# Designing an antibody Fv against a bacterial ferredoxin

Target, a bacterial ferredoxin: MDNDPFQSLVKKLKIKPGVKHIFLCADQRRAKCCSYEDGMKSWDYLKNRTAELVREEKINVLRTKANCLRFCFKGPIIVIYPDAVWYHSCTPVVIEKILERHIKQGKVVKEYEINLRFLGKK

Starting Fv, with VH and VL each numbered sequentially: VH: EVQLVESGGGLVQPGGSLRLSCAASGFTFSDYGMSWVRQAPGKGLEWVSVIYIKGNTKYADSVKGRFTISRHNSKNTLYLQMNSLRAEDTAVYYCARKPPILNVWGQGTTVTVSS VL: DIVMTQSPSFLSASVGDRVTITCRASQGIGKYGSAWYQQKPGKAPKLLIYAFSSLQSGVPSRFSGSGSGTEFTLTISSLQPEDFATYYCQQHKIGKGITFGQGTKLEIK

Here is the predicted structure of the unmutated complex.
């Protein structure tokens, strides 16, 4: 056991380079990308399913409820880092596809991927 | 086409042993968790066991200590080793893909435990 | 263990009817792993609905699901001859395993 409080938290959360971290827009004050209720249904689904992946399936993945990701269209919106992949229309069924294919199998769910053009990217 | 085909069922005496196999095809077997579910004659569905992609397992209390789930990813095969069989283990045994929501099922193999 | 109770256990209905089957969980838990299965005699179960109300690919749109708290429903909006079967709900919770309801047999009136 390290005496460093940060190392204790790193061990608790199982943070390692490359661990995937899912950010979902939910709990927003104004329903721009989706209704508050739809966003919270998706958050509740994501929270419980990622807990199952970690505890039952031993697949390490992190999750965060973000009030707004500034992508206020066709929500709920998810972004996954370090992959930098953005998803639209993230209902519970879409989240399940993302967890199964992207998180567990490493395969982007192209149907719901936001095709982003970045400066300096093909 | 995604397919699951069970085999190895049969008649066995109480206290005996049997190994079921489930052959998978049409998908990347190692990408999915797998489960066994059984159905006694005239009865409902009962979950038996699960093995996840990392190899960890869980069992229903009714079979814990007697049954062992395993998989051989290079052979695309799921197994259920059943020991110390009892009359109440008589059922059709299904293999199924992707616990906890079972989206593909085999047709089942029948295990009968009687004297 | 979490007990899943379906109601009704037995249902008689006519082609064209709207039917609803209800499933209740014995504990206050999230219902994110809820699912509904159809089973015809001599056949394996078939997944119909998952994640509350999500329709499995290839399942007709007359099937729908909903849920709130510990209660989940399956609705068939206009019953067809091929819909006469036994229906099972399913629930899972971390640490509690997978539990099925006892089944609802839907028969032709």
């Amino acid at each position: 056991m390290d005496n460093d409080p940060f190392q204790s938290l790193v061990k608790k959360l199982k943070i390692k380079p490359g661990v995937k971290h899912i950010f979902l827009c939910a709990d927003q004050r104004r329903a721009k990308c989706c209704s508050y209720e739809d966003g919270m249904k998706s958050w509740d689904y994501l929270k419980n399913r990622t807990a199952e992946l970690v505890r039952e399936e031993k697949i390490n993945v992190l999750r965060t409820k973000a009030n707004c990701l500034r992508f206020c269209f066709k929500g709920p919106i998810i972004v996954i880092y370090p992959d930098a992949v953005w998803y639209h229309s993230c209902t519970p069924v879409v989240i399940e596809k993302i967890l199964e294919r992207h998180i567990k199998q490493g395969k982007v769910v192209k149907e719901y991927e936001i095709n982003l053009r970045f400066l300096g990217k093909k | 086409e995604v397919q699951l085909v069970e085999s190895g069922g049969g008649l066995v005496q109480p206290g005996g042993s049997l190994r079921l196999s489930c052959a998978a095809s049409g998908f990347t077997f190692s990408d999915y968790g797998m489960s066994w579910v059984r159905q006694a004659p005239g009865k409902g569905l009962e979950w038996v066991s699960v093995i996840y992609i990392k190899g960890n397992t869980k069992y229903a209390d009714s079979v814990k200590g007697r049954f062992t789930i395993s998989r051989h990813n290079s052979k695309n095969t799921l197994y259920l080793q059943m020991n110390s069989l009892r009359a109440e283990d008589t059922a059709v045994y299904y293999c199924a893909r992707k616990p906890p929501i079972l989206n593909v099922w085999g047709q089942g193999t029948t295990v009968t435990v009687s004297s | 263990d979490i007990v899943m109770t379906q109601s009704p256990s037995f249902l008689s209905a006519s082609v064209g009817d709207r039917v609803t089957i209800t499933c209740r969980a014995s504990q206050g838990i999230g219902k994110y792993g809820s699912a509904w299965y159809q089973q015809k005699p001599g056949k394996a179960p078939k997944l119909l609905i998952y994640a509350f109300s999500s329709l499995q690919s290839g399942v007709p749109s007359r099937f729908s699901g909903s849920g709130s708290g510990t209660e989940f429903t399956l609705t068939i909006s206009s019953l067809q001859p091929e819909d006469f079967a036994t229906y099972y709900c399913q629930q899972h919770k971390i640490g509690k395993g997978i539990t099925f309801g006892q089944g609802t047999k839907l028969e032709i009136k």

All structures and binding outcomes here are computed predictions, not measurements.

## Variant 1: VH D31F

In the starting design, our first baseline, VH D31 of CDR-H1 rests against target Q105 and forms a salt bridge with target K107. What is the expected effect of D31F on binding?

Result: It is expected to have essentially no effect, and the baseline stays. F31 still meets Q105 but cannot pair with K107, and VH N56 loses touch with target K58. The salt bridge seems dispensable, or perhaps the ring compensates.

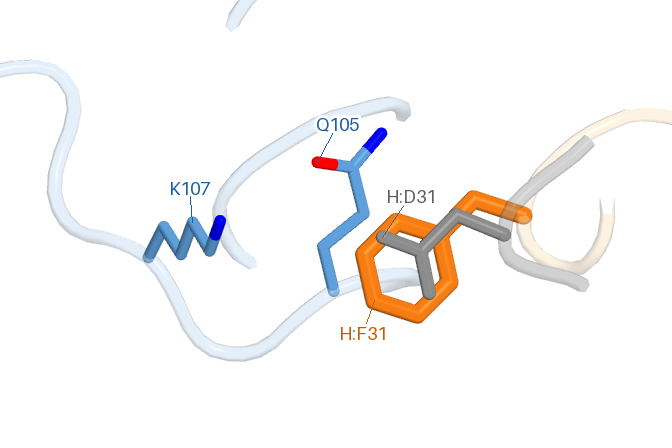
VH D31F near target Q105 and K107, with the old side chain gray, the new one orange and target residues blue. Throughout, dashed lines are the polar contacts of just the one model drawn; only those that persist from model to model count as bonds in the text.

## Variant 2: VL K31S+S54T

VL K31 in CDR-L1 has no stable target contact, and VL S54 in CDR-L2 only grazes target V93. Is predicted binding preserved, improved or reduced by K31S+S54T?

Result: Improved, and this becomes the baseline. S31 hydrogen bonds to target D44, while T54 brushes target P92 and V93. VL Y50 now meets target Y45, and VH D31 gains a hydrogen bond to target Q105, although VL H92 loses one to target E52. A short hydroxyl side chain may suit D44 better than a flexible lysine, but neither change is tested alone.

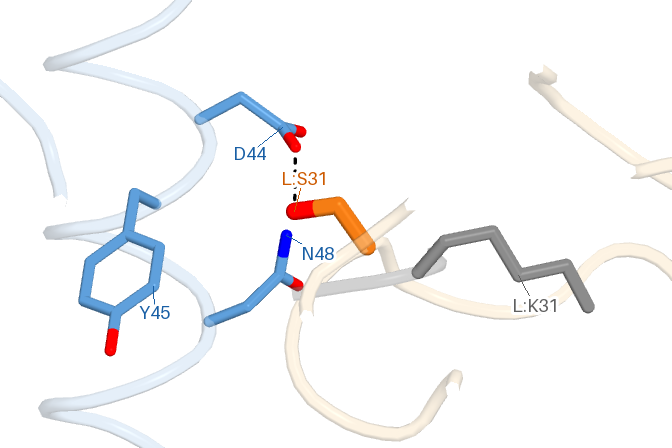
VL K31S with target D44, Y45 and N48.

## Variant 3: VH K98R

VH K98 in CDR-H3 lies against target E96 and E100, forming a salt bridge with E96 close to the like-charged target R49. Could K98R weaken the predicted interaction?

Result: Yes, it likely does, so the baseline stays. R98 keeps only the E100 contact, and VL Y50 leaves target Y45. The charge is conserved, which suggests that arginine's broader head fits this spot less well.

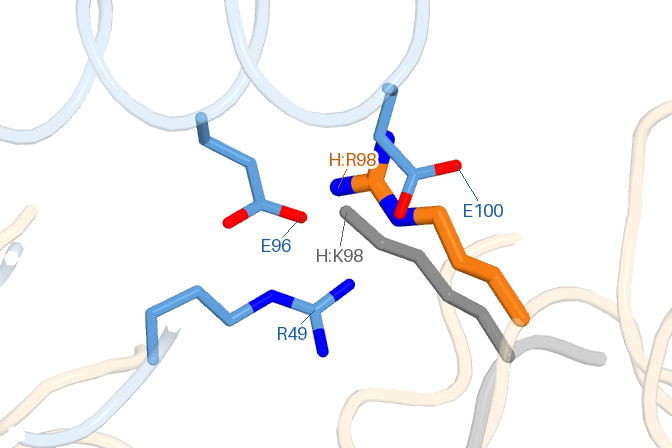
VH K98R with target R49, E96 and E100.

## Variant 4: VH K98N + VL H92Y

VH K98 pairs with target E96, while VL H92 in CDR-L3 leans on target E56. Should we expect K98N+H92Y to boost binding?

Result: No, expect a decline, and the baseline stands. N98 only skims target E96, E100 and K104, while Y92 meets target E52 instead of E56. Asparagine probably lacks the reach and charge for this acidic patch, though either change could be responsible.

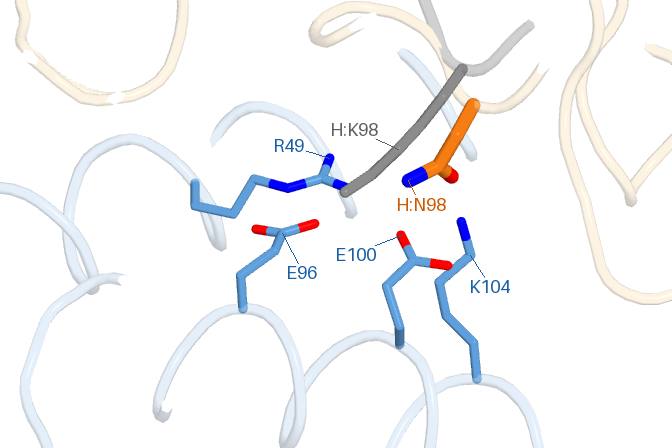
VH K98N with target R49, E96, E100 and K104.

## Variant 5: VH P100R + VL Y50R

VH P100 in CDR-H3 touches target E52, and the framework residue VL Y50 rests on target Y45. Is P100R+Y50R neutral for predicted binding?

Result: No, it is detrimental and is dropped. R100 forms salt bridges with target E52 and E96 but presses against positive target R49. R50 gives up Y45 and just reaches E96. Repulsion, a lost aromatic contact or the loss of proline's rigidity may outweigh the new charge pairs.

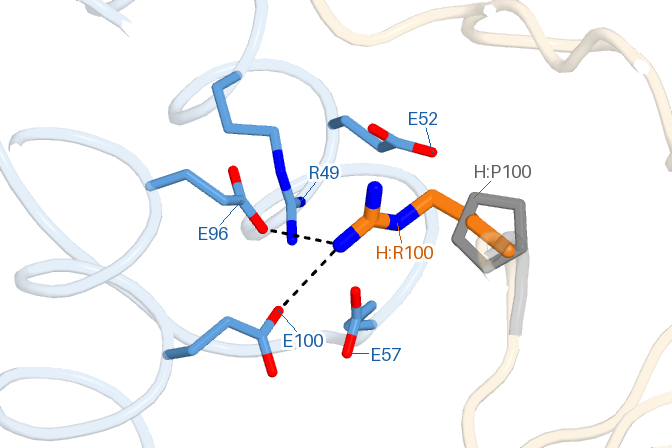
VH P100R with target R49, E52 and E96, the old binder overlaid on the new pose.

## Variant 6: VH Y32G + VL G30L

VH Y32 in CDR-H1 lightly touches target E100, and VL G30 in CDR-L1 grazes target N48. What effect on binding is expected from Y32G+G30L?

Result: It is expected to diminish binding, so neither change is kept. Neither new residue holds a target contact. VH K98 also loses its salt bridge to target E96, and VH P100 leaves target E52. Removing the tyrosine ring may deprive CDR-H3 of support, but the leucine's share is unknown.

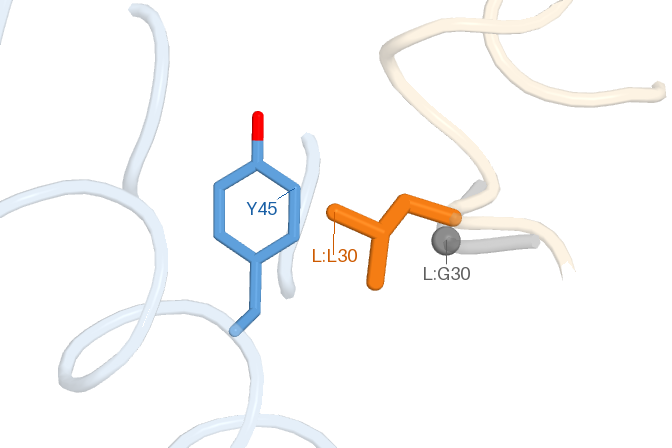
VL G30L with target Y45, the old binder overlaid on the new pose.

## Variant 7: VH K98Y

VH K98 reaches target E96 and E100 in the baseline. Does the model have binding preserved, improved or reduced after K98Y?

Result: Greatly reduced, and lysine stays. Y98 abandons both glutamates and hydrogen bonds to target E52. VH P100 loses E52, and VL Y50 and A51 lose target Y45, which VH I101 now touches. The bulky neutral ring appears to rearrange the interface. Together with variants 3 and 4, this suggests that the site prefers a slender, positive side chain.

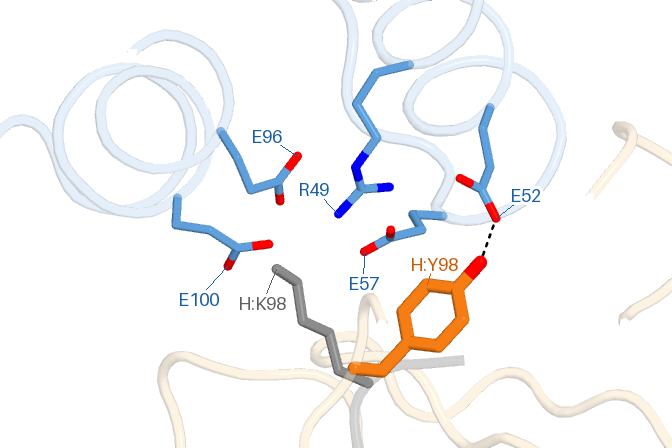
VH K98Y with target R49, E52, E96 and E100.

## Variant 8: VL I94N

VL I94 in CDR-L3 nestles against A51, E52, R55 and E56 on a target helix. Could I94N weaken the modelled interaction?

Result: Yes, weakening is likely, and the baseline holds. N94 retains only E52 and R55. Although this patch is charged, alanine and the carbon stems of its long neighbors offer a nonpolar surface, which isoleucine probably fits better than a polar amide does.

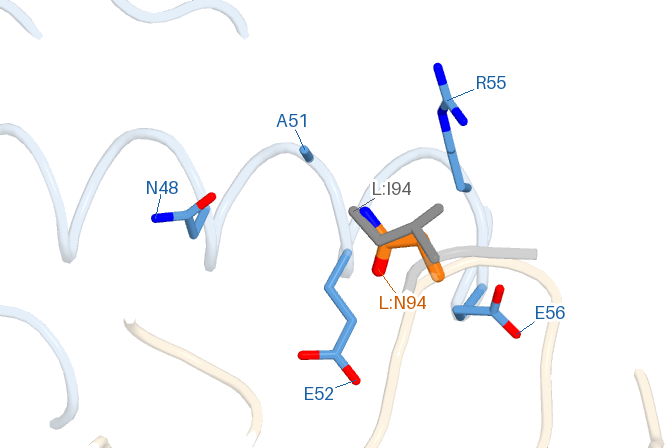
VL I94N with target A51, E52, R55 and E56.

## Variant 9: VH Y52N

VH Y52 in CDR-H2 lies across target E56 and E57. Should we expect stronger binding from Y52N?

Result: No, expect a steep decline, so tyrosine is retained. The variant yields no reliable bound structure, leaving no new contacts to interpret. The broad ring plausibly provides an anchoring surface that asparagine is too small to replace.

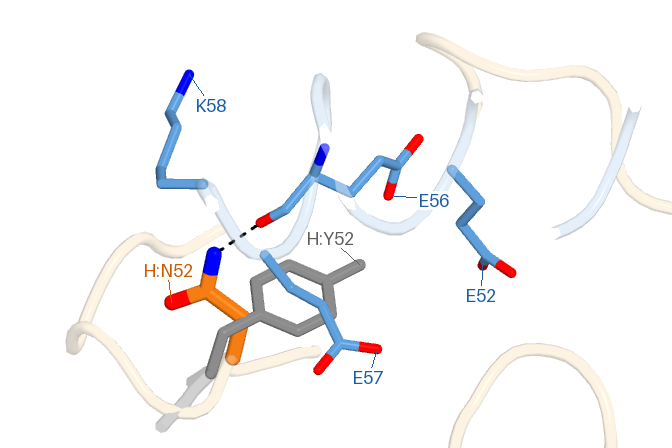
VH Y52N with target E52, E56, E57 and K58.

## Variant 10: VL S53V

VL S53 in CDR-L2 makes only glancing contact with target K41. Is S53V a neutral change in the prediction?

Result: No, it is detrimental, and serine stays. V53 has no lasting target contact. VL Y32 loses target N48, VL Y50 loses target Y45, and VH D31 loses its hydrogen bond to target Q105. A branched, nonpolar residue may shift the nearby loops, but the local contacts do not explain the decline.

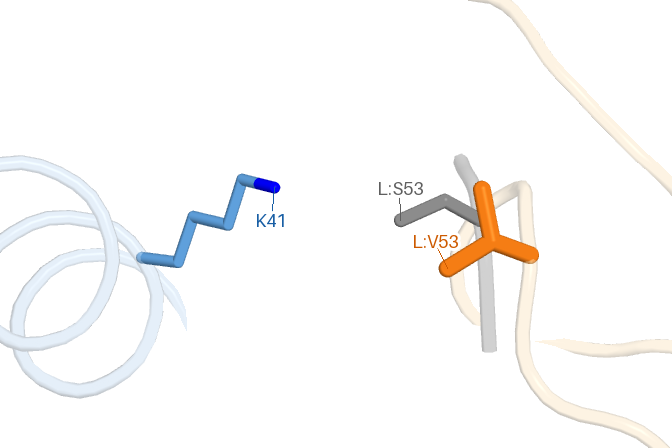
VL S53V with target K41.

## Variant 11: VH D31V + VL I94H

VH D31 hydrogen bonds to target Q105, and VL I94 covers target A51, E52, R55 and E56. What is D31V+I94H expected to do to binding?

Result: It is expected to diminish binding sharply and is discarded. V31 touches Q105 without the hydrogen bond. H94 contacts E52 and hydrogen bonds to R55 but loses A51 and E56. Variants 1 and 8 make position 94 the likelier culprit, although valine may contribute.

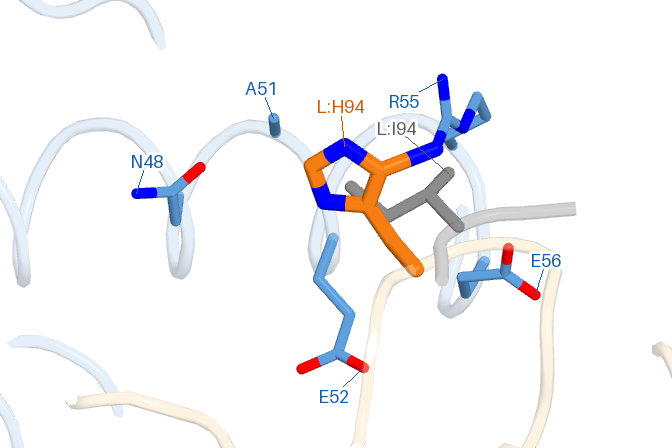
VL I94H with target A51, E52, R55 and E56.

## Variant 12: VL I94F

VL I94 again starts against the target helix, from A51 to E56. Is predicted binding preserved, improved or reduced following I94F?

Result: Reduced, so isoleucine remains. F94 keeps target A51, E52 and R55 but loses E56. Being nonpolar is apparently not enough, and a compact, branched shape may matter too. VL H92 regains its hydrogen bond to target E52, as in several other declining variants, so that bond is a poor guide.

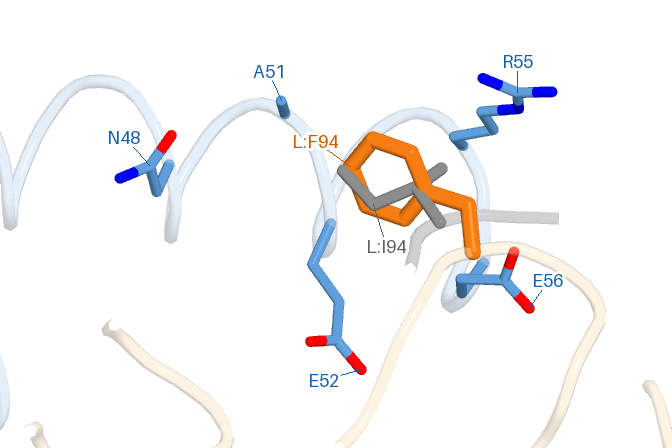
VL I94F with target A51, E52, R55 and E56.

## Variant 13: VL G30K

VL G30 has no side chain and only grazes target N48. Could G30K weaken the predicted interaction?

Result: Unlikely; it should strengthen it, and this becomes the baseline. K30 settles against N48. VH K54, VH K58 and VL T54 gain close contact with target I59, E56 and V93, respectively. A long, flexible side chain with a polar tip may suit N48, where the leucine of variant 6 finds no hold. The gain comes despite VH K98 losing its salt bridge to target E96 and VH D31 its hydrogen bond to target Q105, so neither seems essential.

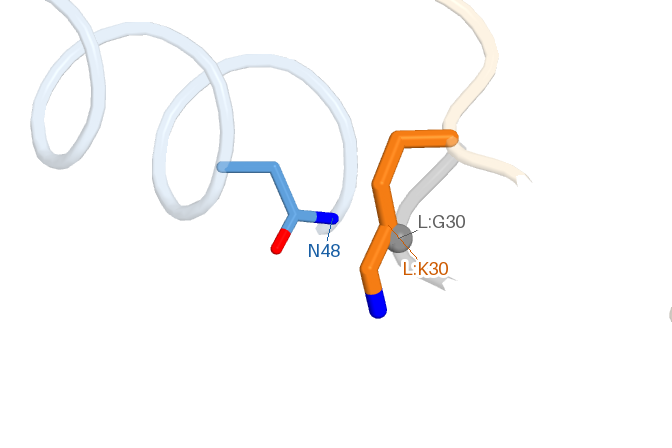
VL G30K with target N48.

## Variant 14: VH N56L

VH N56 in CDR-H2 hydrogen bonds to the backbone of target E56 and touches target K58. Should we expect N56L to improve binding?

Result: No, a large decline is predicted, and the baseline stays. L56 lies against E56, but its side chain cannot hydrogen bond. VL Y32 also loses target R49 and E52. Leucine is close to asparagine in size, so the missing amide is the likely cause.

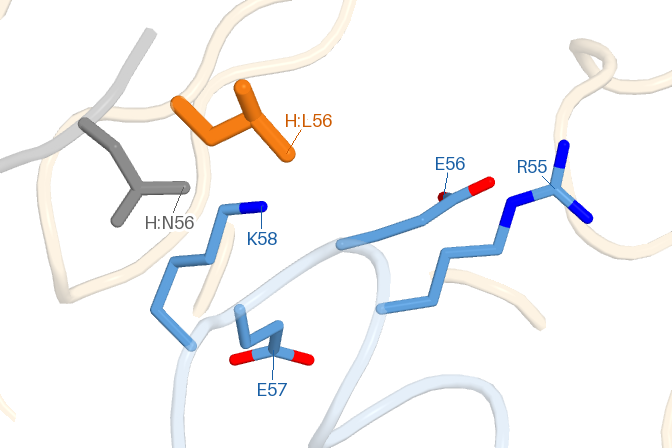
VH N56L with target R55, E56, E57 and K58.

## The best design

Variant 13, carrying VL G30K+K31S+S54T, is predicted to bind far better than the start, with moderate confidence in its modelled interface.

Final sequence: VH: EVQLVESGGGLVQPGGSLRLSCAASGFTFSDYGMSWVRQAPGKGLEWVSVIYIKGNTKYADSVKGRFTISRHNSKNTLYLQMNSLRAEDTAVYYCARKPPILNVWGQGTTVTVSS VL: DIVMTQSPSFLSASVGDRVTITCRASQGIKSYGSAWYQQKPGKAPKLLIYAFSTLQSGVPSRFSGSGSGTEFTLTISSLQPEDFATYYCQQHKIGKGITFGQGTKLEIK

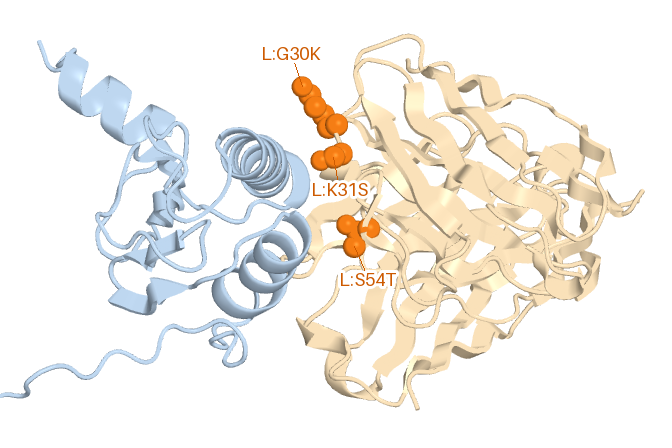
The final complex, with the target pale blue, the binder pale orange and side chains that differ from the start as orange spheres.

## What this target wants from a binder

The predictions favor a close fit along the target's helical stretch from Y45 to E57. Around target E56, they favor an aromatic ring at VH Y52, a hydrogen-bonding amide at VH N56 and a branched aliphatic side chain at VL I94. VH K58 adds a salt bridge to E56 and VL G95 a backbone hydrogen bond, though neither is varied. VL Y32, also untested, spans target Y45, N48, R49 and E52.

Target N48 appears to welcome lysine at VL 30, and the patch around target E100 prefers lysine at VH 98. Small hydroxyl side chains at VL 31 and 54 are favored as a pair, and serine is preferred to valine at VL 53. VH 31 tolerates phenylalanine.

The predictions argue against shrinking VH Y52, making VH N56 nonpolar, putting an amide or ring at VL 94, or replacing VH K98, even with arginine. They also caution against chasing individual polar contacts, since several variants gain a salt bridge or hydrogen bond and still lose predicted binding.